Interviewer: The binder covers a strand, a nearby helix and adjoining loops on its target, a serine hydrolase family protein.

The target sequence is: MINEKINCIIIHGCPSKREEMMNLADRTFDKHWMPWIREKLEAQGTGVEIPMMPTPWEPVYEDYKKEFEKYTINENTVLIGHSCGCSFLVRWLGETKREISKLILVAPWKIANDASELEKAFYEFPIDKSIKDRVKKIIFFTSNNEERDGKEGLKMFHGAIGGQIINLEGRGHYVMRHMGTHEFPELLEVVSND

The starting minibinder, 81 residues long, is: STATLTLQVGASIIVFIVEVEGTEENPVITIKRRRLDASADSEDDTEDERAEARRNDAEARRILFRRINALGFAGLAARYQ

In silico complex, binder last:
């Protein structure tokens, strides 16, 4: 039997700079549904890493890449992104040409603030269409009440790399305040099946 | 195409409206939840009853997505026309 072990890496979203001064336990960007999904996946025997990305209030792709590549990534890996984390993962797959099992993009984001050169540098990369051939399954989560820019970013990603779009009601940007819960059973099913 | 799926999980009856659009290669699936049980948010419910309702809702969502994944686009289109 070929390797049946699945490992999962989750790249959190990008908070405002306000969170830089917060205690780690009070920061929101690595919370939401992520501790819950890790608990459930680990109970099923799946290894889950949620790296603390460097300075996520002012993300830098090369710094993200350096941190991310400390973890095991192979053709059996499931990659999950939230918001800006989706942009990192898509750029990384495009530039490195790596193969993985699943790419799951939760509330993806690709629209930079026009006034921010740092955001432009992070978000305004070309999407490599070959990703659809190097990832066995691509899944997007969006919501009816996602922000306009979030919906536009999703359209950019999906137009380039295809995949399944799952549109859930009332999830907003998939943060705790919008969802009203930290539970995400739909994500658990799409990670665990196939 | 649009269909209604009713699931009974424990004492709960949970209804989903499933909309399937797009293509076989790039499906777009929209899930809406419809509340049928008027007591789901009742002020008279105990915390134990509310916790059970939340667990049943989570299980219903798992069952729905397991079925969606198993059917694929063609199966969804055929069943939920």
């Amino acid at each position: 039997m070929i390797n049946e072990k699945i490992n999962c890496i989750i790249i959190h979203g990008c908070p405002s700079k306000r969170e830089e001064m917060m205690n780690l336990a009070d920061r929101t960007f690595d919370k939401h549904w992520m501790p819950w999904i890790r608990e459930k996946l680990e109970a099923q025997g799946t290894g889950v890493e949620i790296p603390m990305m460097p300075t996520p209030w002012e993300p830098v792709y090369e710094d993200y890449k350096k941190e991310f590549e400390k973890y095991t990534i192979n053709e059996n890996t499931v990659l999950i992104g939230h918001s800006c984390g989706c942009s990192f993962l898509v750029r990384w797959l495009g530039e490195t040409k790596r193969e993985i099992s699943k790419l799951i993009l939760v509330a993806p984001w690709k629209i930079a603030n026009d006034a921010s050169e740092l955001e432009k540098a992070f978000y305004e990369f070309p999407i490599d269409k070959s990703i659809k051939d190097r990832v066995k399954k691509i899944i997007f989560f969006t919501s009816n009440n996602e922000e306009r820019d979030g919906k536009e970013g999703l359209k950019m990603f999906h137009g380039a790399i295809g995949g399944q779009i799952i549109n859930l009601e009332g999830r907003g940007h998939y943060v705790m305040r919008h969802m009203g819960t930290h539970e995400f059973p739909e994500l658990l099913e799409v990670v665990s099946n196939d | 195409s649009t269909a209604t799926l009713t699931l009974q999980v424990g004492a709960s009856i949970i209804v989903f409206i499933v909309e399937v659009e797009g293509t076989e290669e790039n499906p777009v699936i929209t899930i809406k939840r419809r509340r049928l049980d008027a007591s789901a948010d009742s002020e008279d419910d105990t915390e134990d009853e509310r916790a059970e309702a939340r667990r049943n809702d989570a299980e219903a969502r798992r069952i729905l997505f397991r079925r969606i994944n198993a059917l694929g686009f063609a199966g969804l289109a055929a069943r939920y026309q």

How do they meet?

Designer: The binder's third strand pairs with target I165 and N167 through backbone hydrogen bonds, and its first helix lies against target I166, P185, E186, E189 and V190. All structures and binding effects here are predicted, not measured. Mutations are always in the binder, and residues numbered above 100 are the target's. Each step is compared with the baseline, the best design so far.

Interviewer: Claim: A58G is predicted to bind better than the start. Agree or disagree?

Designer: Disagree; it's about equal. A58, in the first helix, only grazes E183 and P185, and glycine still brushes P185. The methyl group seems to add little.

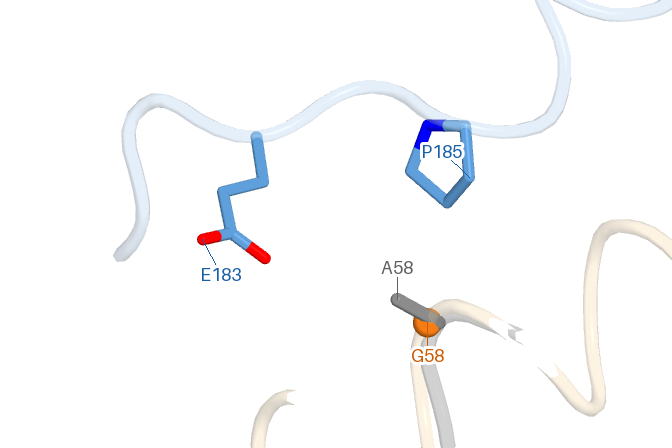
A58G beside E183 and P185, with the old side chain gray, the new one orange and target residues blue. Dashes in these pictures mark polar contacts in a single prediction; the description keeps to bonds found in a majority of the models.

Interviewer: True or false: I31H weakens predicted binding.

Designer: True. I31, on the pairing strand, makes a backbone hydrogen bond with N167 and rests against L168. The variant cannot be placed reliably, but a polar ring probably suits that leucine less well.

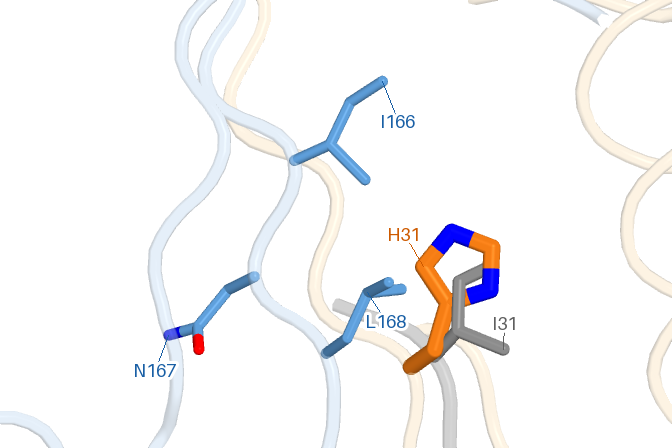
I31H with target I166, N167 and L168.

Interviewer: Does I31V/F65R show enhanced predicted affinity?

Designer: No, greatly diminished, and its position is uncertain. Valine trims the side chain facing L168, while arginine replaces a helix phenylalanine that covers I166, E186, E189 and V190. Burying a charge may be costly, but this step cannot separate the mutations.

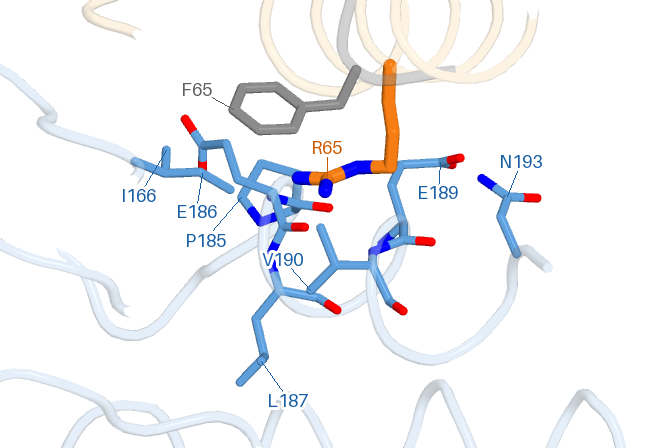
F65R laid onto the earlier design's pose, near target I166, E186, E189 and V190.

Interviewer: Describe the predicted effect of R62N/N69I.

Designer: Decline. In the first helix, R62 lies against P185 and E189, while N69 skims N193. Removing a positive charge beside a glutamate could hurt, though there is no dependable model and either mutation may be responsible.

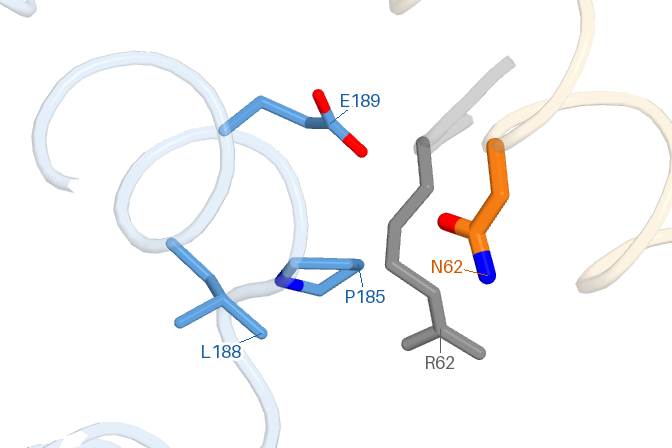
R62N with target P185, L188 and E189.

Interviewer: Suppose I claim A58K/R61E is the better binder. Do the predictions agree?

Designer: No, it binds worse, with no clear placement. R61 touches P185 and forms a salt bridge with E186, despite sitting near the positive R171. Glutamate might suit R171 but repel E186, and lysine adds bulk near P185. Their separate effects are unknown.

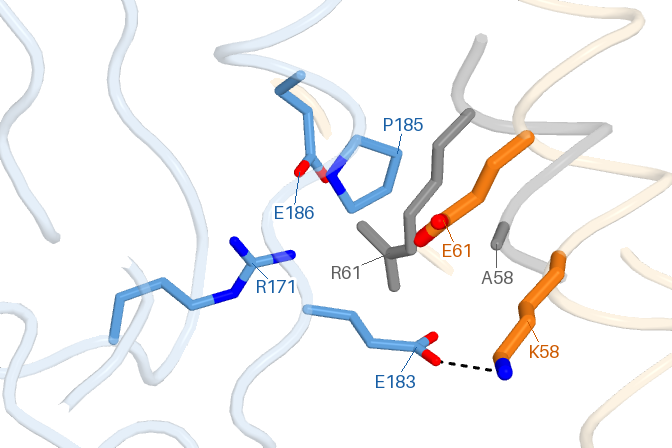
A58K/R61E with target R171, E183, P185 and E186.

Interviewer: True or false: F73P makes a weaker binder.

Designer: False, it is predicted to be far stronger, and it becomes the baseline. Position 73, in the second helix, makes no lasting target contact with either side chain. Elsewhere, I29 gains contact with Q164 and N69 with N193, while F65 loses V190. Proline restricts the backbone and may shift how the binder settles, but that is an inference.

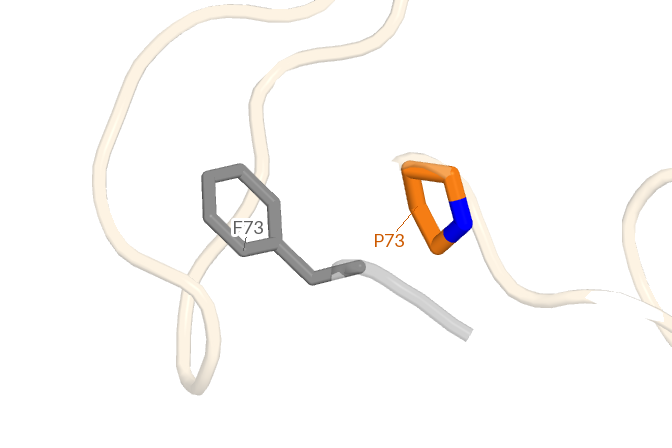
F73P, with no target residue close enough to draw.

Interviewer: Does F65N enhance affinity over this baseline?

Designer: No, predicted affinity falls steeply, and no reliable complex emerges. The phenylalanine ring lies across I166, E186 and E189. Small, polar asparagine presumably cannot cover the isoleucine and the glutamates' carbon stems as well.

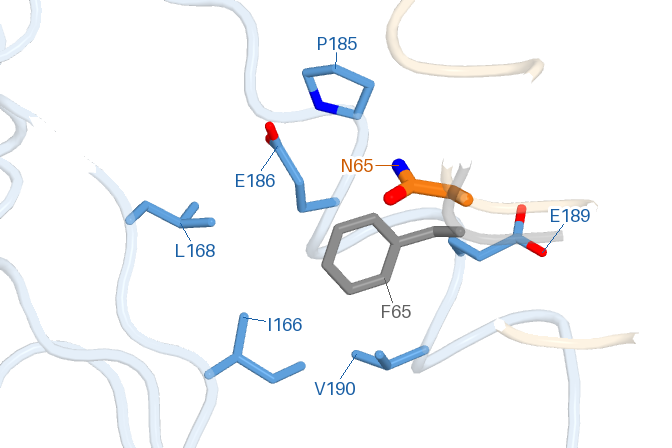
F65N with target I166, E186, E189 and their neighbours.

Interviewer: In a word or two, what is predicted for I29V/I31L?

Designer: Steep decline. Both isoleucines belong to the pairing strand, with I29 against Q164 and I31 against L168. One side chain shortens and the other changes its branching, so shape may matter even among hydrophobic residues. The geometry is unresolved, and neither mutation can be singled out.

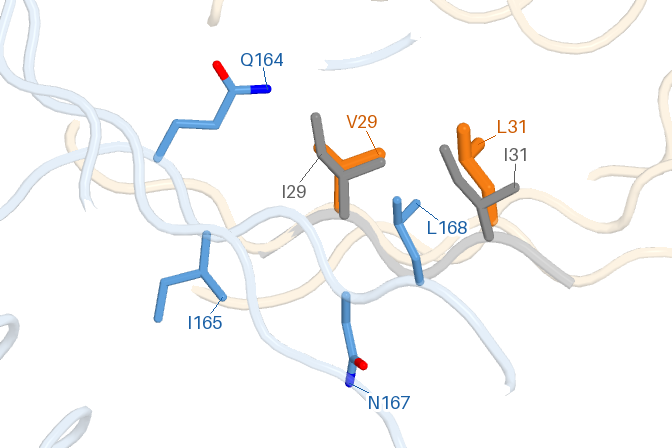
I29V/I31L with target Q164, I165, N167 and L168.

Interviewer: Claim: I31V alone beats the baseline. Agree or disagree?

Designer: Agree, it is predicted to bind better, and it is carried forward. Valine keeps the bond to N167 and the contact with L168, so the contacts don't explain the gain. A compact, beta-branched residue may simply fit this strand best. That makes F65R the likelier cause of the I31V/F65R loss, although that pair lacks F73P.

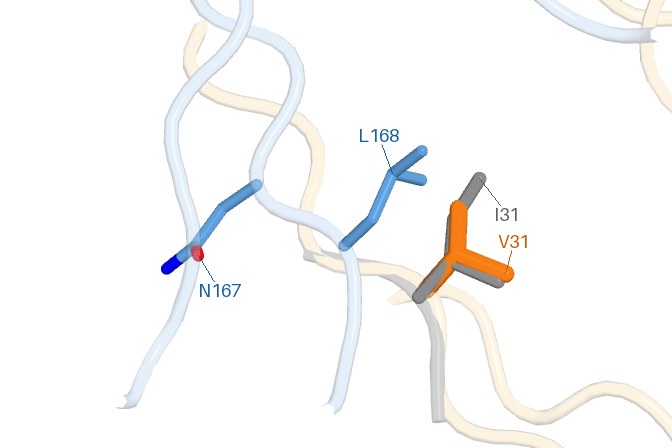
I31V with target N167 and L168.

Interviewer: True or false: N26D weakens binding.

Designer: False; predicted binding barely shifts, so N26 stays. In this loop, both residues touch G162 and hydrogen-bond to the backbone of G163. Aspartate adds a salt bridge to K132, as does binder E25. The cost of shedding water may cancel their benefit.

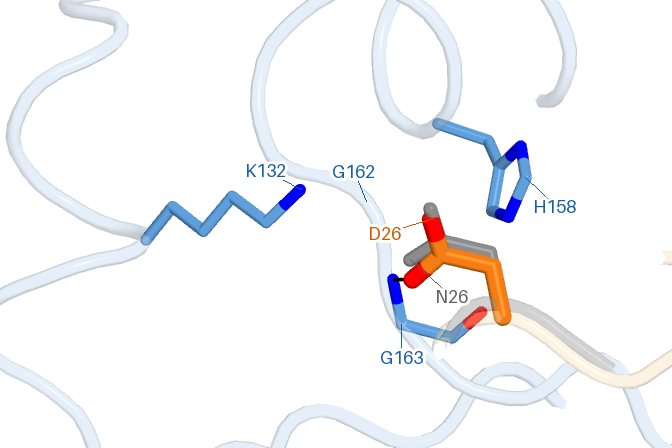
N26D with target K132, H158, G162 and G163.

Interviewer: Does Q8P/E19D show enhanced affinity?

Designer: No, computed affinity is much diminished, with no trustworthy placement. Q8 and E19, in the first and second strands, have no persistent target contact. Proline and aspartate both favor strands poorly, so the binder's own fold may suffer.

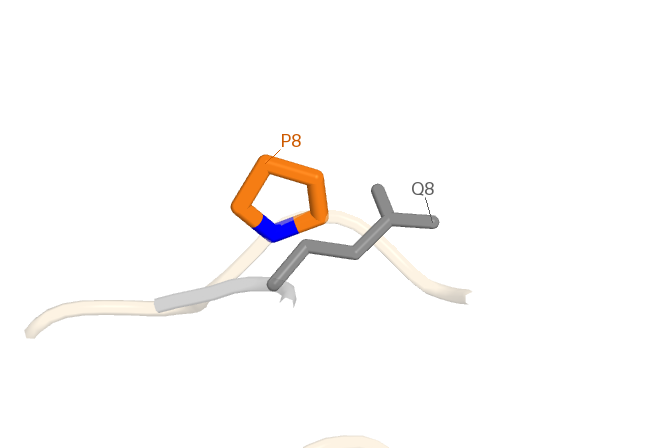
Q8P, with no target residue near enough to show.

Interviewer: Sum up the predicted consequence of I29A/F65W.

Designer: A large decline. Alanine removes most of the side chain that meets Q164, while tryptophan enlarges the ring facing I166, E186 and E189. Lost packing or crowding could each contribute, but the bound arrangement is too uncertain to say.

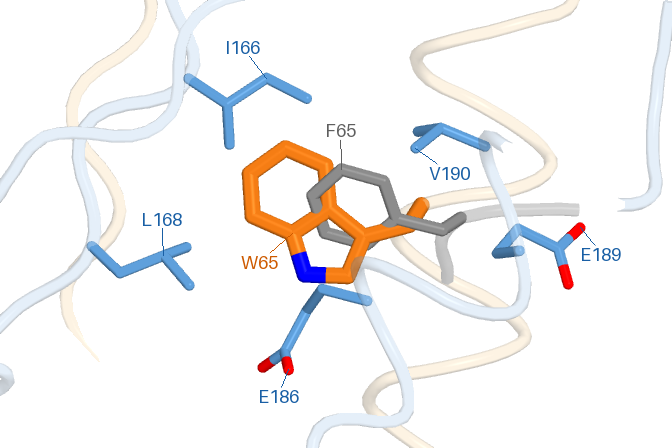
F65W with target I166, L168, E186, E189 and V190.

Interviewer: Claim: R33A/D45A is a better binder than the baseline. Agree?

Designer: Agree, it is predicted to bind better, and both mutations are kept. Position 33, on the pairing strand, hydrogen-bonds to E169 through its backbone, which alanine still does. Loop position 45 has no stable target contact before or after. The contacts explain neither the gain nor which mutation supplies it.

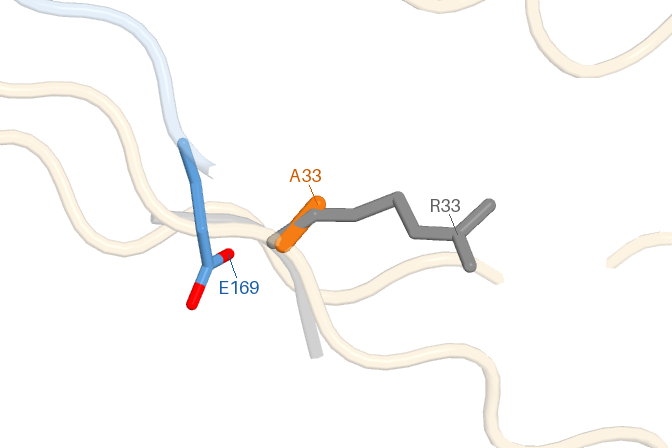
R33A with target E169.

Interviewer: True or false: R66V makes binding weaker.

Designer: False; the prediction hardly moves, and R66 stays. Valine gives up this helix position's salt bridge with E189 but still touches that residue. V31 gains a backbone hydrogen bond with E169, while R61 loses contact with P185, and R62 with P185 and L188. These changes may offset one another.

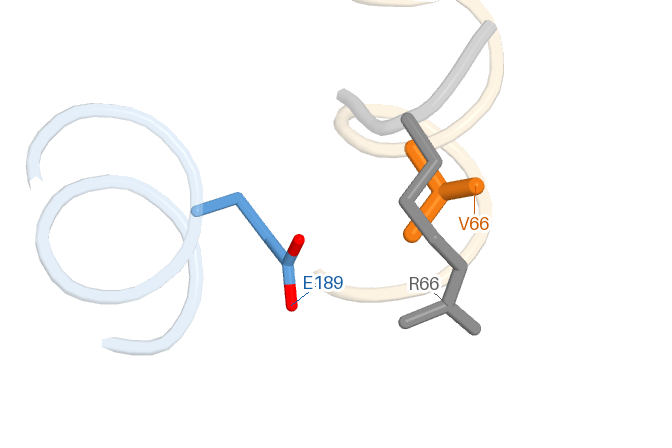
R66V with target E189.

Interviewer: Is predicted affinity enhanced by I29N?

Designer: No, diminished. The backbone bonds to I165 and N167 remain, but a hydrogen bond to Q164 replaces the packing against it. That bond apparently doesn't repay the loss of isoleucine's nonpolar bulk and preference for strands.

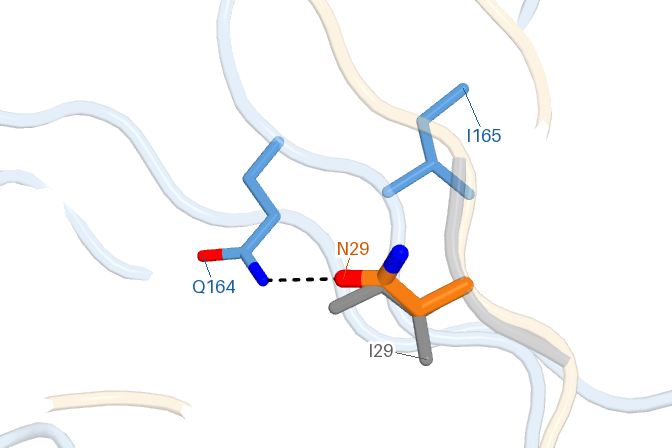
I29N with target Q164 and I165.

Interviewer: A verdict on the predicted effect of K32R?

Designer: Negligible. Both long, positive side chains reach from the pairing strand to lie against E169, so they seem interchangeable. The baseline keeps lysine.

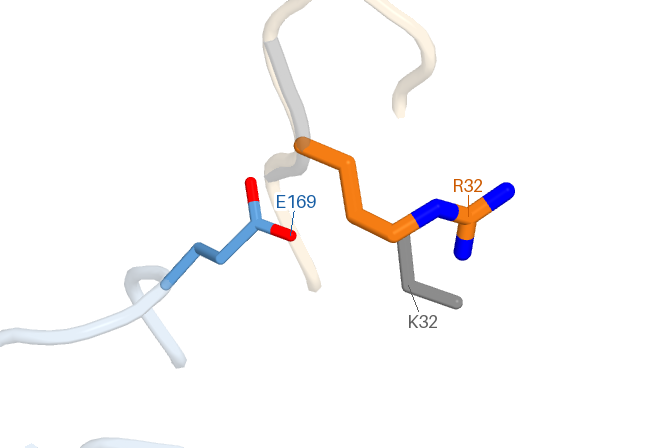
K32R with target E169.

Interviewer: Claim: E25R/F65W improves on the baseline. Agree or disagree?

Designer: Disagree; it is predicted to bind far worse. Loop residue 25 loses its glancing contact with K132, which arginine may repel. Tryptophan still meets I166, E186 and E189, but N69 loses a hydrogen bond to the backbone of E189. The bigger ring may displace the helix. Both variants containing F65W fare badly, though neither isolates it.

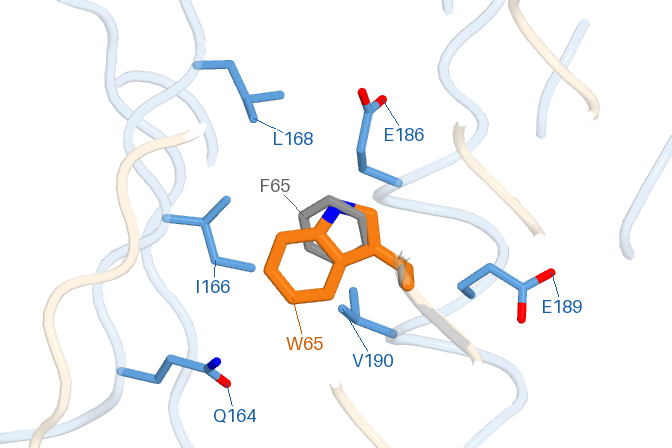
F65W with target Q164, I166, L168, E186, E189 and V190.

Interviewer: True or false: R61L weakens predicted binding.

Designer: True, greatly. Leucine still touches E186 and removes the like charge near R171, but loses the salt bridge and the P185 contact. A58 and R62 also lose P185, and A33 its bond to E169. Arginine's reach and charge appear to help seat the helix.

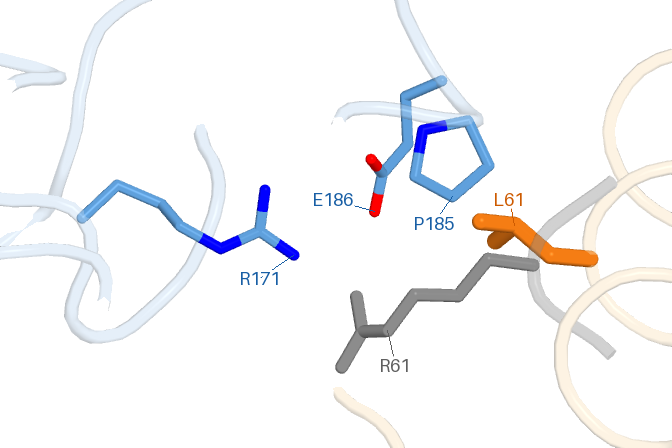
R61L with target R171, P185 and E186.

Interviewer: Which design is best overall?

Designer: I31V/R33A/D45A/F73P, which has a confidently modelled interface and is predicted to bind far better than the start.

Its sequence is: STATLTLQVGASIIVFIVEVEGTEENPVITVKARRLDASADSEDATEDERAEARRNDAEARRILFRRINALGPAGLAARYQ

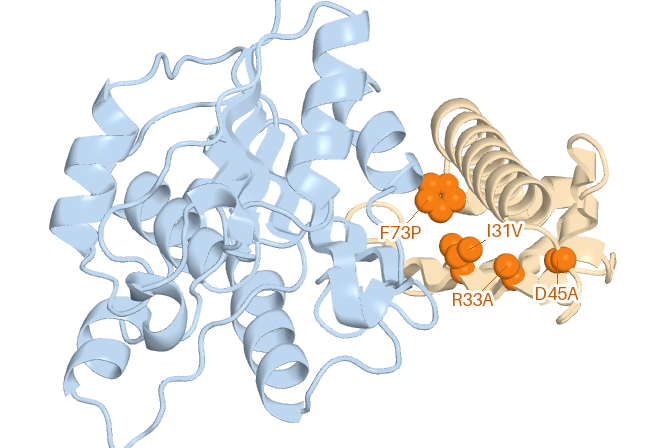
The final complex, with the target pale blue, the binder pale orange and side chains that differ from the start as orange spheres.

Interviewer: So what does this target want from a binder?

Designer: The predictions favor a strand paired with target I165 and N167, carrying beta-branched, nonpolar side chains: isoleucine at 29 against Q164 and valine at 31 against L168. On the helix, they favor arginine at 61 to pair with E186 and phenylalanine at 65 to cover I166, E186 and E189. They also favor proline at 73, away from the target, and alanines at 33 and 45 taken together.

They disfavor asparagine at 29 or 65, histidine at 31 and leucine at 61. Paired mutations suggest, less firmly, avoiding arginine or tryptophan at 65 and poor strand formers in the binder's sheet. Positions 26, 32, 58 and 66 tolerate the substitutions tried, and extra salt bridges to target K132 bring no clear predicted gain.